The binder covered a largely helical surface of a MarR family DNA-binding transcriptional regulator from Pseudonocardia, where arginines and threonines lay beside a stretch of aromatic and aliphatic side chains. All structures and outcomes described here were computed, and none was measured in an experiment.

Target sequence: MSDPFFESRPEHMPLGKLVSWVGGAMQSYYRRSVARHGVTGTAIGVLGALAHAEGLSQRELAGRVGVTPATLTPVLDTLEQEGRIGRERDTSDRRIVRLWITDDGRTHLRTVFTEVAATFRAQMPQPPPEHEPIIREYLVAVLAAVSQDSGSGPGRHAAGDEPTGKGAER

Starting binder, a 118-residue nanobody: QVQLVETGGGLVQPGGSLKLSCAASGSISSSMFPGWYRQAPGKQRELVATMTGGRAYISEDSVKGRFTISRDNAKNTVYLQMNSLKPEDTAVYYCNALSIGFGAEDYWGQGTQVTVSS

Computed backbone of the complex, before any changes:
């Protein structure tokens, strides 16, 4: 059975659905903005992860970027060839290869996101100042509610990590 | 919102030193990358120094060895120590904080003038 949910005007959506749709649209917007700089989302995600936590193994990095270690291999090879990351064997266990961002990688990361942020600032509307506190309170509450892992436990990890809705089509 | 205020600019003779401060009115989280930019008259704004993951990086070769970026988390303040100043360092210096990732945003200070002249 097809779902011809063709006409779903944002003005008439339940707020939960609207938030979900905006989240997806924002993710697509971000990916296109990064792509204008000739960089894949995975490649820039690798640089970002390594800027925050150097010395990750490929498995640990894959977990942070949200891909498999096999998916990372060609990306890491390219970034290393470009001089944006390095690989070093662990001093305690030489069977472990640790990954590091280089100064050129840090410069590239900064350049891409400086331009992404400028584009976002130029294009995204801001709510009237008197409405901002109410909107923020609601969005923060929604984020807290949906960020509870797998169960009824209290929230405990980074805001802004969203469950993917990609597996929900059928 | 984060507001950034730069202080410490001024007039200095060649060879002198200045220390710029950037105080944030909101909390700058560890996920934000502070940076210092400068813009000389008639030139484009350029990145001078940044910190990522607690590591300092000087992006302009012409200032390596002379400028140092540092951070005092307790005071929510970022510094740019500028030594051995040259007339070519004359510019408005801007503090910036960059959030990377989904919905990346930046915050800018108003700038502080640094003038290196005899």
């Amino acid at each position: 059975m097809s779902d011809p949910f063709f006409e779903s005007r944002p003005e008439h959506m339940p707020l939960g659905k609207l938030v979900s749709w905006v989240g997806g649209a924002m993710q697509s917007y971000y990916r296109r903005s990064v792509a204008r700089h000739g960089v894949t989302g995975t490649a820039i995600g690798v640089l970002g992860a390594l800027a925050h936590a150097e010395g990750l193994s490929q498995r640990e990095l894959a977990g942070r970027v949200g891909v498999t270690p096999a998916t990372l291999t060609p990306v890491l090879d390219t970034l290393e060839q470009e001089g944006r990351i390095g690989r070093e064997r662990d001093t305690s266990d030489r069977r472990i290869v640790r990954l590091w961002i280089t100064d050129d990688g840090r410069t590239h990361l900064r350049t891409v996101f400086t331009e992404v942020a400028a584009t976002f600032r130029a294009q995204m509307p801001q709510p009237p100042p008197e409405h901002e506190p109410i909107i923020r309170e609601y969005l923060v509450a929604v984020l807290a509610a949906v960020s509870q892992d797998s169960g009824s436990g209290p929230g405990r990890h980074a805001a802004g990590d969203e469950p993917t809705g990609k597996g929900a089509e059928r | 919102q984060v507001q950034l205020v730069e202080t410490g600019g001024g007039l200095v003779q060649p060879g002198g030193s200045l220390k710029l401060s950037c105080a944030a009115s909101g909390s700058i989280s560890s996920s934000m990358f502070p940076g210092w930019y400068r813009q000389a008259p008639g030139k484009q704004r350029e990145l001078v120094a940044t910190m990522t993951g607690g590591r300092a990086y000087i992006s302009e070769d012409s200032v390596k060895g002379r400028f140092t970026i540092s951070r005092d988390n307790a005071k929510n303040t970022v510094y740019l120590q500028m030594n051995s100043l040259k007339p070519e360092d004359t510019a408005v210096y801007y503090c910036n904080a960059l959030s990377i990732g989904f919905g990346a945003e930046d915050y800018w200070g108003q700038g502080t003038q640094v003038t290196v002249s005899s």

Numbering is sequential along each chain and follows no antibody scheme. At the start, the binder's CDR2 faced target Arg106, its CDR1 and framework surrounded target Arg110, and its CDR3 lay across target Tyr30, Phe113 and Ala117. Each mutant was made from the working design, the best up to that point. Throughout, substituted residues are the binder's and the partners they touch are the target's.

## Mutant 1: positions 98 and 101

Glutamate was put in place of Leu98, which rested against Arg110, Phe113 and Thr114, and serine in place of Gly101, which grazed Tyr30 and Phe113. Our calculations indicated that the pair strongly disfavored complex formation. No reliable pose emerged. Burying a carboxylate beside Phe113 may have been costly, but neither substitution was tested alone.

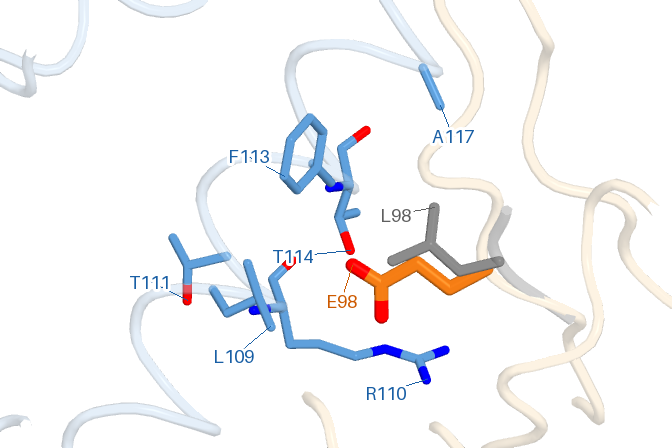
Glutamate (new, orange) in place of Leu98 (old, gray), laid onto the earlier pose, with target Arg110, Phe113 and Thr114 in blue. In every panel, a dashed line is a polar contact in that particular model; a bond that most other predictions lack is treated as absent in the text.

## Mutant 2: positions 96 and 103

This mutant had glutamine in place of Asn96, a hydrogen-bond partner of Arg110, and tyrosine in place of Gly103, which skimmed Tyr30 and Phe120. In predicted binding, it was superior to the starting design and became the working design. The pose shifted, Gln96 bonded to both Arg110 and Thr114, and Tyr103 met Met26 and Phe120. Longer polar reach and added nonpolar burial may both have helped.

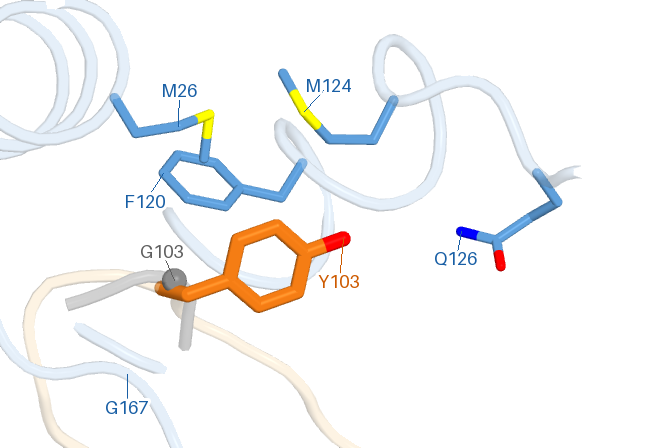
Tyrosine in place of Gly103, with target Met26, Phe120 and Met124.

## Mutant 3: position 104

Proline went in place of Ala104, which touched Phe113, Val116 and Ala117. With proline, the modelled association seemed to improve, and the substitution was kept. The ring retained those partners and added Tyr30 and Phe120. It probably filled the hydrophobic patch better, and its restricted backbone may have steadied CDR3.

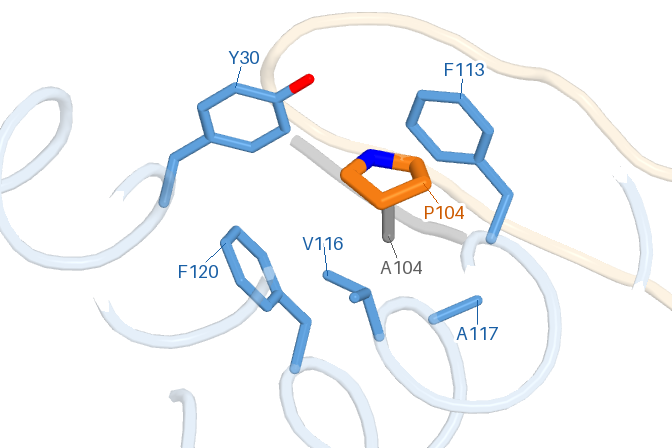
Proline in place of Ala104, with target Tyr30, Phe113, Val116 and Phe120.

## Mutant 4: position 100

Histidine stood in place of Ile100, which lay against Gly48 and Phe113. Placed in the working design, it shifted predicted binding very unfavorably. His100 kept Phe113 but lost Gly48, suggesting that a flat, polar ring suited this spot less well than a branched hydrocarbon.

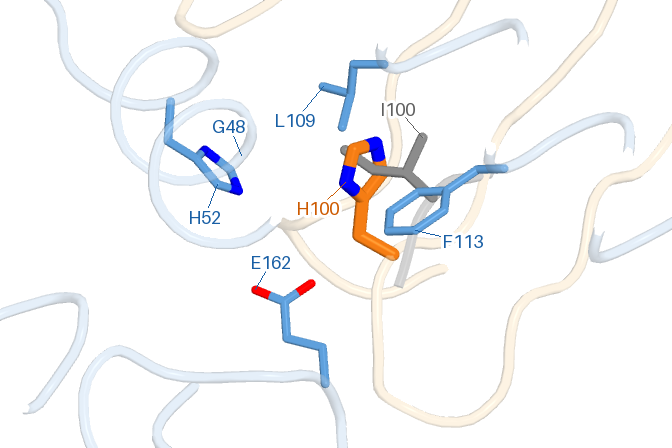
Histidine in place of Ile100, with target Gly48, Leu109 and Phe113.

## Mutant 5: positions 35, 57 and 96

Tyrosine went in place of Gly35, tryptophan in place of Tyr57 and serine in place of Gln96. Gly35 had grazed Arg110, Tyr57 had touched Asp103 and Arg106 and hydrogen-bonded to Thr107, and Gln96 had bridged Arg110 and Thr114. The computed consequence was greatly weakened binding. Tyr35 reached Arg110, but the hydrogen bonds from positions 57 and 96 vanished, as did those from the CDR1 backbone to Arg110. Disruption of this polar network was a likely cause.

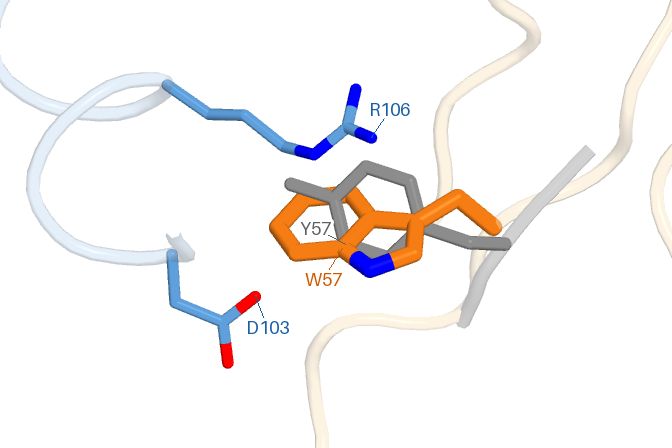
Tryptophan in place of Tyr57, with the old binder laid onto the new pose beside target Asp103 and Arg106.

## Mutant 6: positions 52, 103 and 104

The substitutions were isoleucine in place of Thr52, arginine in place of Tyr103 and methionine in place of Pro104. The Thr52 backbone had bonded to Arg106, Tyr103 had covered Met26, Phe120 and Met124, and Pro104 had occupied the adjoining patch. Predicted engagement of the target waned sharply. The model could not place this binder with confidence, so any penalty for charge or bulk on the nonpolar surface remained conjecture.

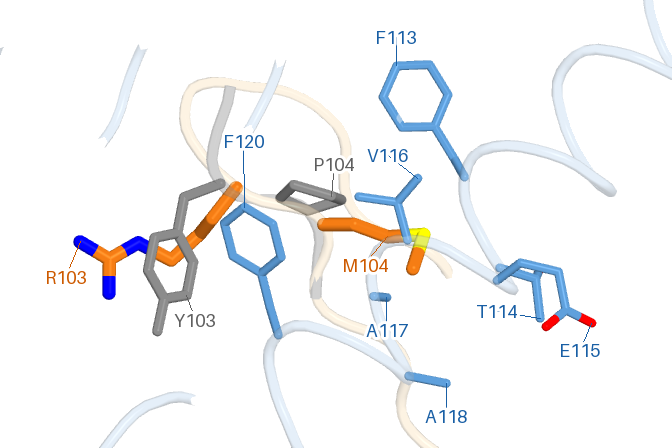
Arginine in place of Tyr103 and methionine in place of Pro104, laid onto the earlier pose near target Phe113, Val116 and Phe120.

## Mutant 7: positions 31, 57 and 96

Glycine went in place of Ser31, which brushed His52, phenylalanine in place of Tyr57, bonded to Thr107, and leucine in place of Gln96, bonded to Arg110 and Thr114. Our calculations indicated that the combination heavily disfavored complex formation. Gly31 and Leu96 found no lasting partner, and Phe57 kept only Asp103. Removing hydrogen-bonding groups from a polar region plausibly contributed.

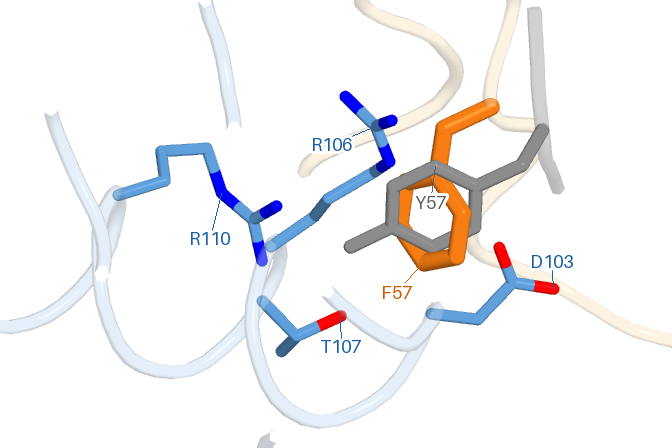
Phenylalanine in place of Tyr57, with target Asp103, Arg106 and Thr107.

## Mutant 8: positions 53, 102 and 103

This mutant carried histidine in place of Gly53, which skimmed Ala51, tyrosine in place of Phe102, which touched Tyr30, and phenylalanine in place of Tyr103, which covered Met26, Phe120 and Met124. In computed binding, it was inferior to the working design. His53 bonded to His52, Tyr102 kept Tyr30, and Phe103 traded Met124 for Tyr30. Losses elsewhere, including binder Ile100's contact with Gly48, may have outweighed the gains.

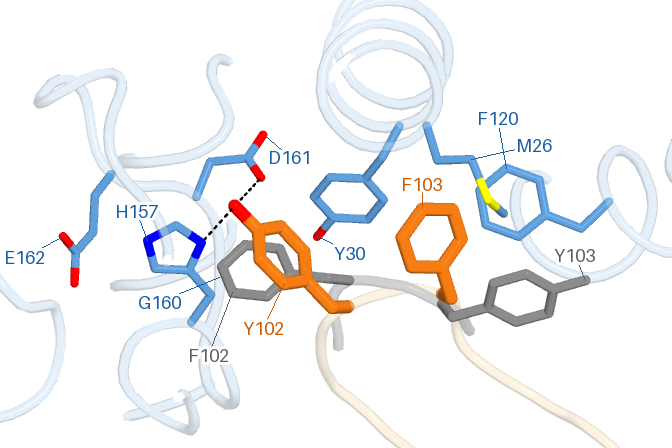
Tyrosine in place of Phe102 and phenylalanine in place of Tyr103, with target Met26, Tyr30 and Phe120.

## Mutant 9: position 99

Arginine was put in place of Ser99, which had no stable partner. The predicted association seemed to hold, and the working design was left unchanged. Arg99 also stayed clear of the target, which probably explained the tolerance.

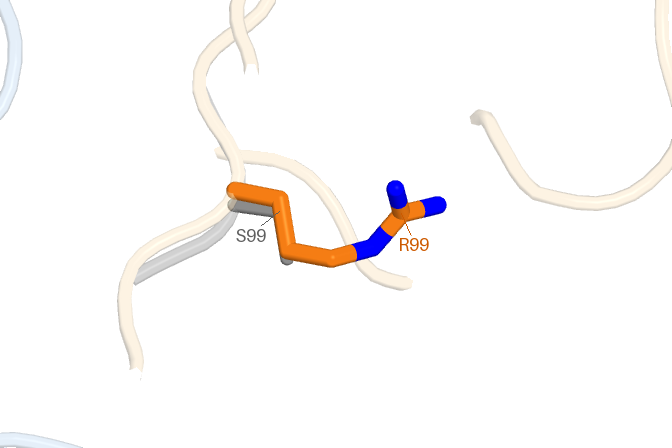
Arginine in place of Ser99, with no target residue near enough to be drawn.

## Mutant 10: positions 31 and 103

Isoleucine went in place of Ser31, at the edge of His52, and histidine in place of Tyr103, which lay over Met26, Phe120 and Met124. Together they shifted modelled binding very unfavorably. Ile31 made no persistent contact, and His103 retained only Met26. The smaller, more polar ring likely covered this surface poorly, although Ile31 could have shared the blame.

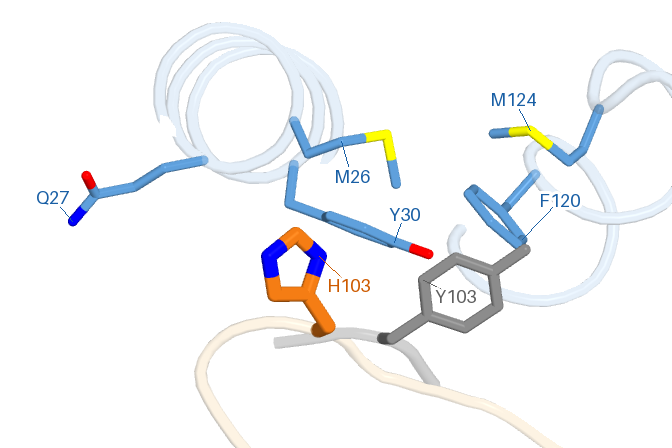
Histidine in place of Tyr103, with target Met26, Phe120 and Met124.

## Mutant 11: positions 52, 98 and 105

Serine stood in place of Thr52, whose backbone bonded to Arg106, alanine in place of Leu98, which pressed against Arg110 and Phe113, and leucine in place of Glu105, which grazed Ala117. The predicted consequence was much weaker binding. Without a dependable pose, contacts offered no explanation. As in the first mutant, Leu98 had been removed, which hinted at its importance without isolating it.

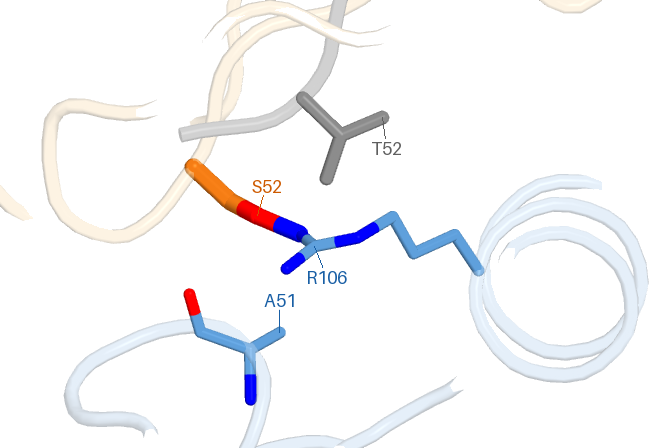
Serine in place of Thr52, with target Ala51 and Arg106.

## Mutant 12: positions 96, 100 and 103

Asparagine went in place of Gln96, which bridged Arg110 and Thr114, and phenylalanine in place of both Ile100, against Gly48 and Phe113, and Tyr103, against Met26, Phe120 and Met124. Computed engagement of the target waned steeply. Phe103 kept the tyrosine's partners, but Asn96 missed Thr114 and Phe100 exchanged Gly48 for Leu109. The shorter amide and the bulkier residue at 100 were therefore the likelier causes.

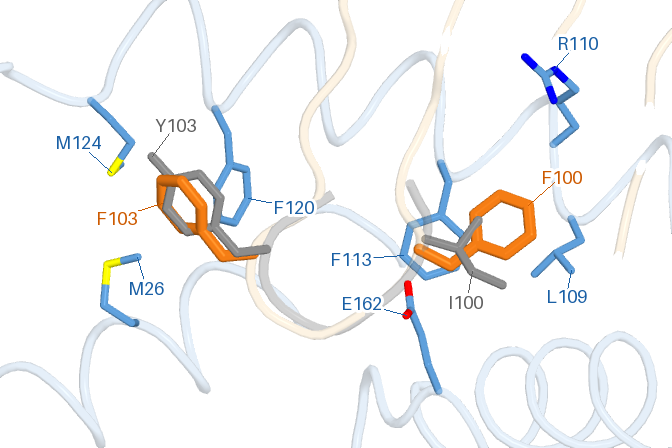
Phenylalanine in place of both Ile100 and Tyr103, with target Met26, Leu109, Phe113 and Phe120.

## Mutant 13: positions 57, 103 and 104

This mutant had threonine in place of Tyr57, phenylalanine in place of Tyr103 and alanine in place of Pro104. Tyr57 had contacted Asp103, Arg106 and Thr107, while the other two shared the patch around Phe120. Our calculations indicated that the set strongly disfavored complex formation. Thr57 bonded to Asp103, Phe103 left both methionines, and Ala104 fell short of Tyr30 and Phe120. Undoing the earlier proline gain probably accounted for part of the loss.

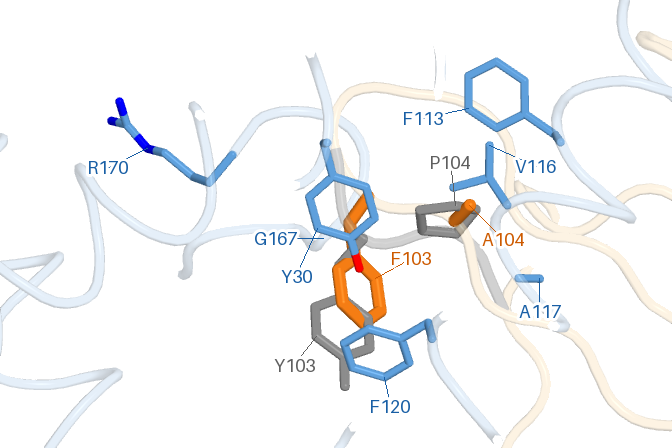
Alanine in place of Pro104 and phenylalanine in place of Tyr103, with target Tyr30, Phe113 and Phe120.

## Mutant 14: positions 34 and 57

Tyrosine went in place of Pro34, whose backbone bonded to Arg110, and glutamine in place of Tyr57, the partner of Asp103, Arg106 and Thr107. In predicted binding, the mutant was on par with the working design, and it was not adopted. Tyr34 preserved the backbone bond, and Gln57 still touched Asp103 and bonded to Thr107. Position 57 apparently did not require an aromatic ring.

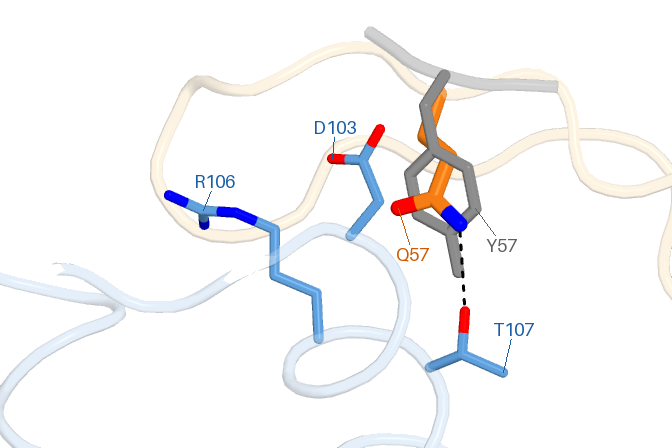
Glutamine in place of Tyr57, with target Asp103, Arg106 and Thr107.

## Mutant 15: positions 53, 57 and 99

Serine was put in place of Gly53, which brushed Ala51, threonine in place of Tyr57, which met Asp103, Arg106 and Thr107, and arginine in place of the unengaged Ser99. The modelled association seemed to improve, and all three entered the working design. Ser53 formed a backbone-to-backbone hydrogen bond with Ala51 and touched His52, while Thr57 bonded to Asp103 and Arg106. Since Arg99 had been neutral alone and still lacked a partner, the gain probably came from one or both CDR2 substitutions.

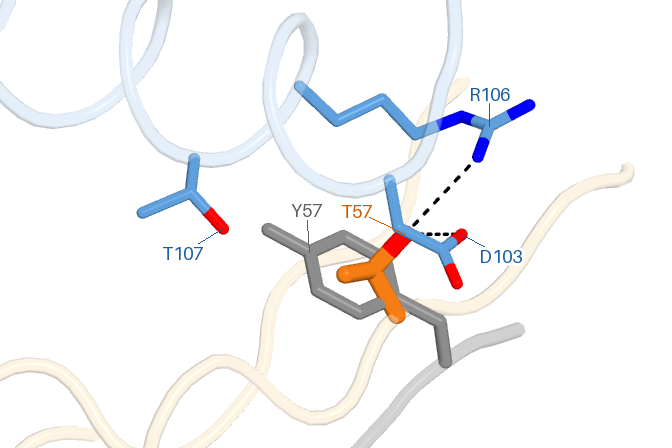
Threonine in place of Tyr57, with target Asp103, Arg106 and Thr107.

## Mutant 16: position 57

Leucine stood in place of Thr57, which hydrogen-bonded to Asp103 and Arg106. Placed in the working design, it left predicted binding about where it was and was not kept. Leu57 lay against both residues, and the backbone of binder Arg55 and Ala56 picked up bonds to Arg106, perhaps compensating for the missing hydroxyl.

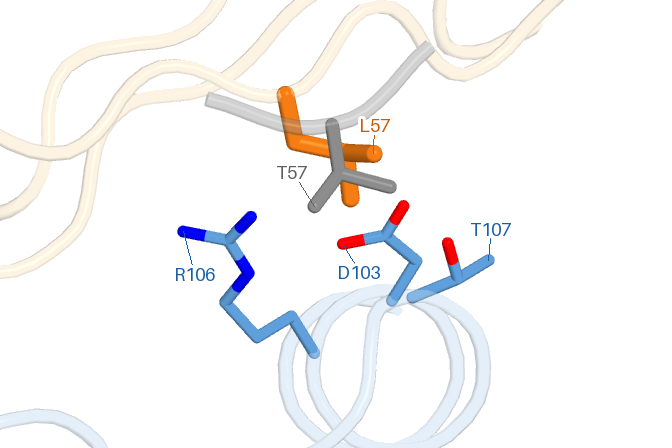
Leucine in place of Thr57, with target Asp103, Arg106 and Thr107.

## Mutant 17: position 104

Phenylalanine went in place of Pro104, then seated on Phe113, Val116, Ala117 and Phe120. The computed consequence was severely weakened binding. Phe104 gained Tyr30 but lost Phe120, and contacts changed as far away as CDR2. Hydrophobicity alone seemed insufficient here, and proline's compactness or rigidity probably mattered.

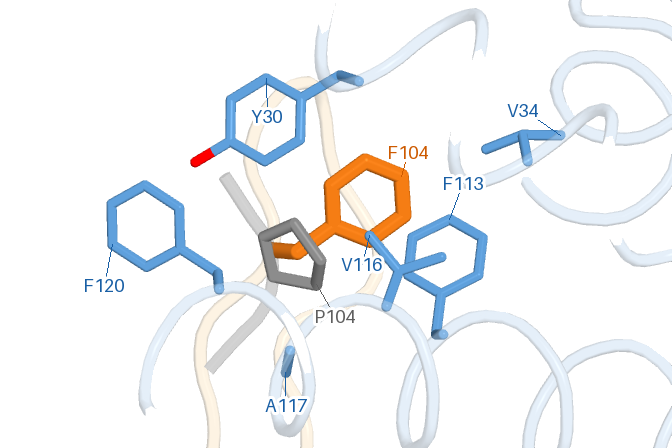
Phenylalanine in place of Pro104, with target Tyr30, Phe113, Val116 and Phe120.

## Mutant 18: position 55

Alanine was put in place of Arg55, which formed a salt bridge with Glu54 and lay against Arg106. Predicted engagement of the target persisted essentially unchanged, and the working design kept its arginine. Ala55 only grazed Arg106. Relief of repulsion between the two arginines may have offset the lost salt bridge.

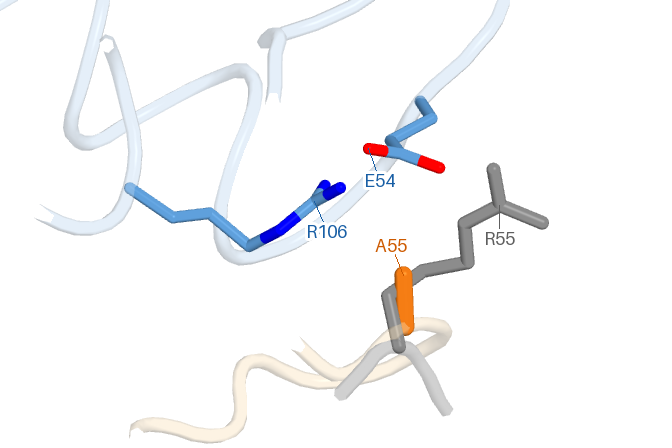
Alanine in place of Arg55, with target Glu54 and Arg106.

## The final design and the target's preferences

Mutant 15 was the best overall, with predicted binding far better than at the start. It had acquired Ser53, Thr57, Gln96, Arg99, Tyr103 and Pro104, and its interface was modelled with confidence.

Final sequence: QVQLVETGGGLVQPGGSLKLSCAASGSISSSMFPGWYRQAPGKQRELVATMTSGRATISEDSVKGRFTISRDNAKNTVYLQMNSLKPEDTAVYYCQALRIGFYPEDYWGQGTQVTVSS

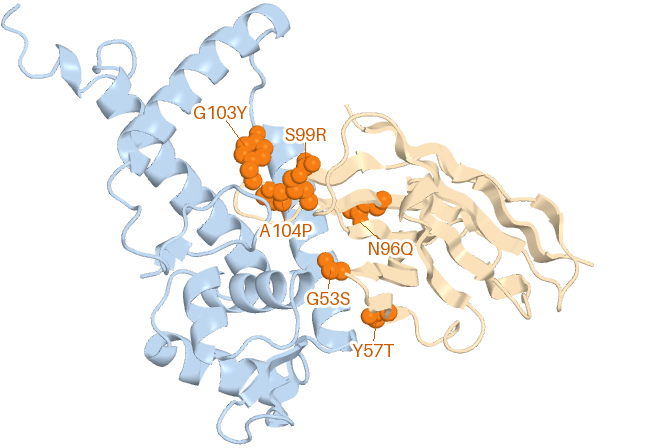
The final complex, with the target pale blue, the binder pale orange and the side chains that differ from the start as orange spheres.

On the target's nonpolar stretch, the predictions favored a closely fitted CDR3: aliphatic Leu98 and Ile100 against target Phe113, the large ring of Tyr103 over target Met26, Phe120 and Met124, and compact Pro104 beside it. Single substitutions supported the choices at 100 and 104, whereas the evidence at 98 and 103 came from combinations.

On the polar stretch, they favored neutral hydrogen-bonding groups, again judged from combinations. Binder Gln96 was long enough to reach both target Arg110 and Thr114, the CDR1 backbone also held Arg110, and small CDR2 residues met target Ala51, Asp103 and Arg106. Binder positions 55, 57 and 99 accepted quite different side chains. The predictions argued against histidine at 100 or a bulky ring at 104 and, less directly, against shortening or removing the amide at 96, shrinking or charging Leu98, and replacing Tyr103.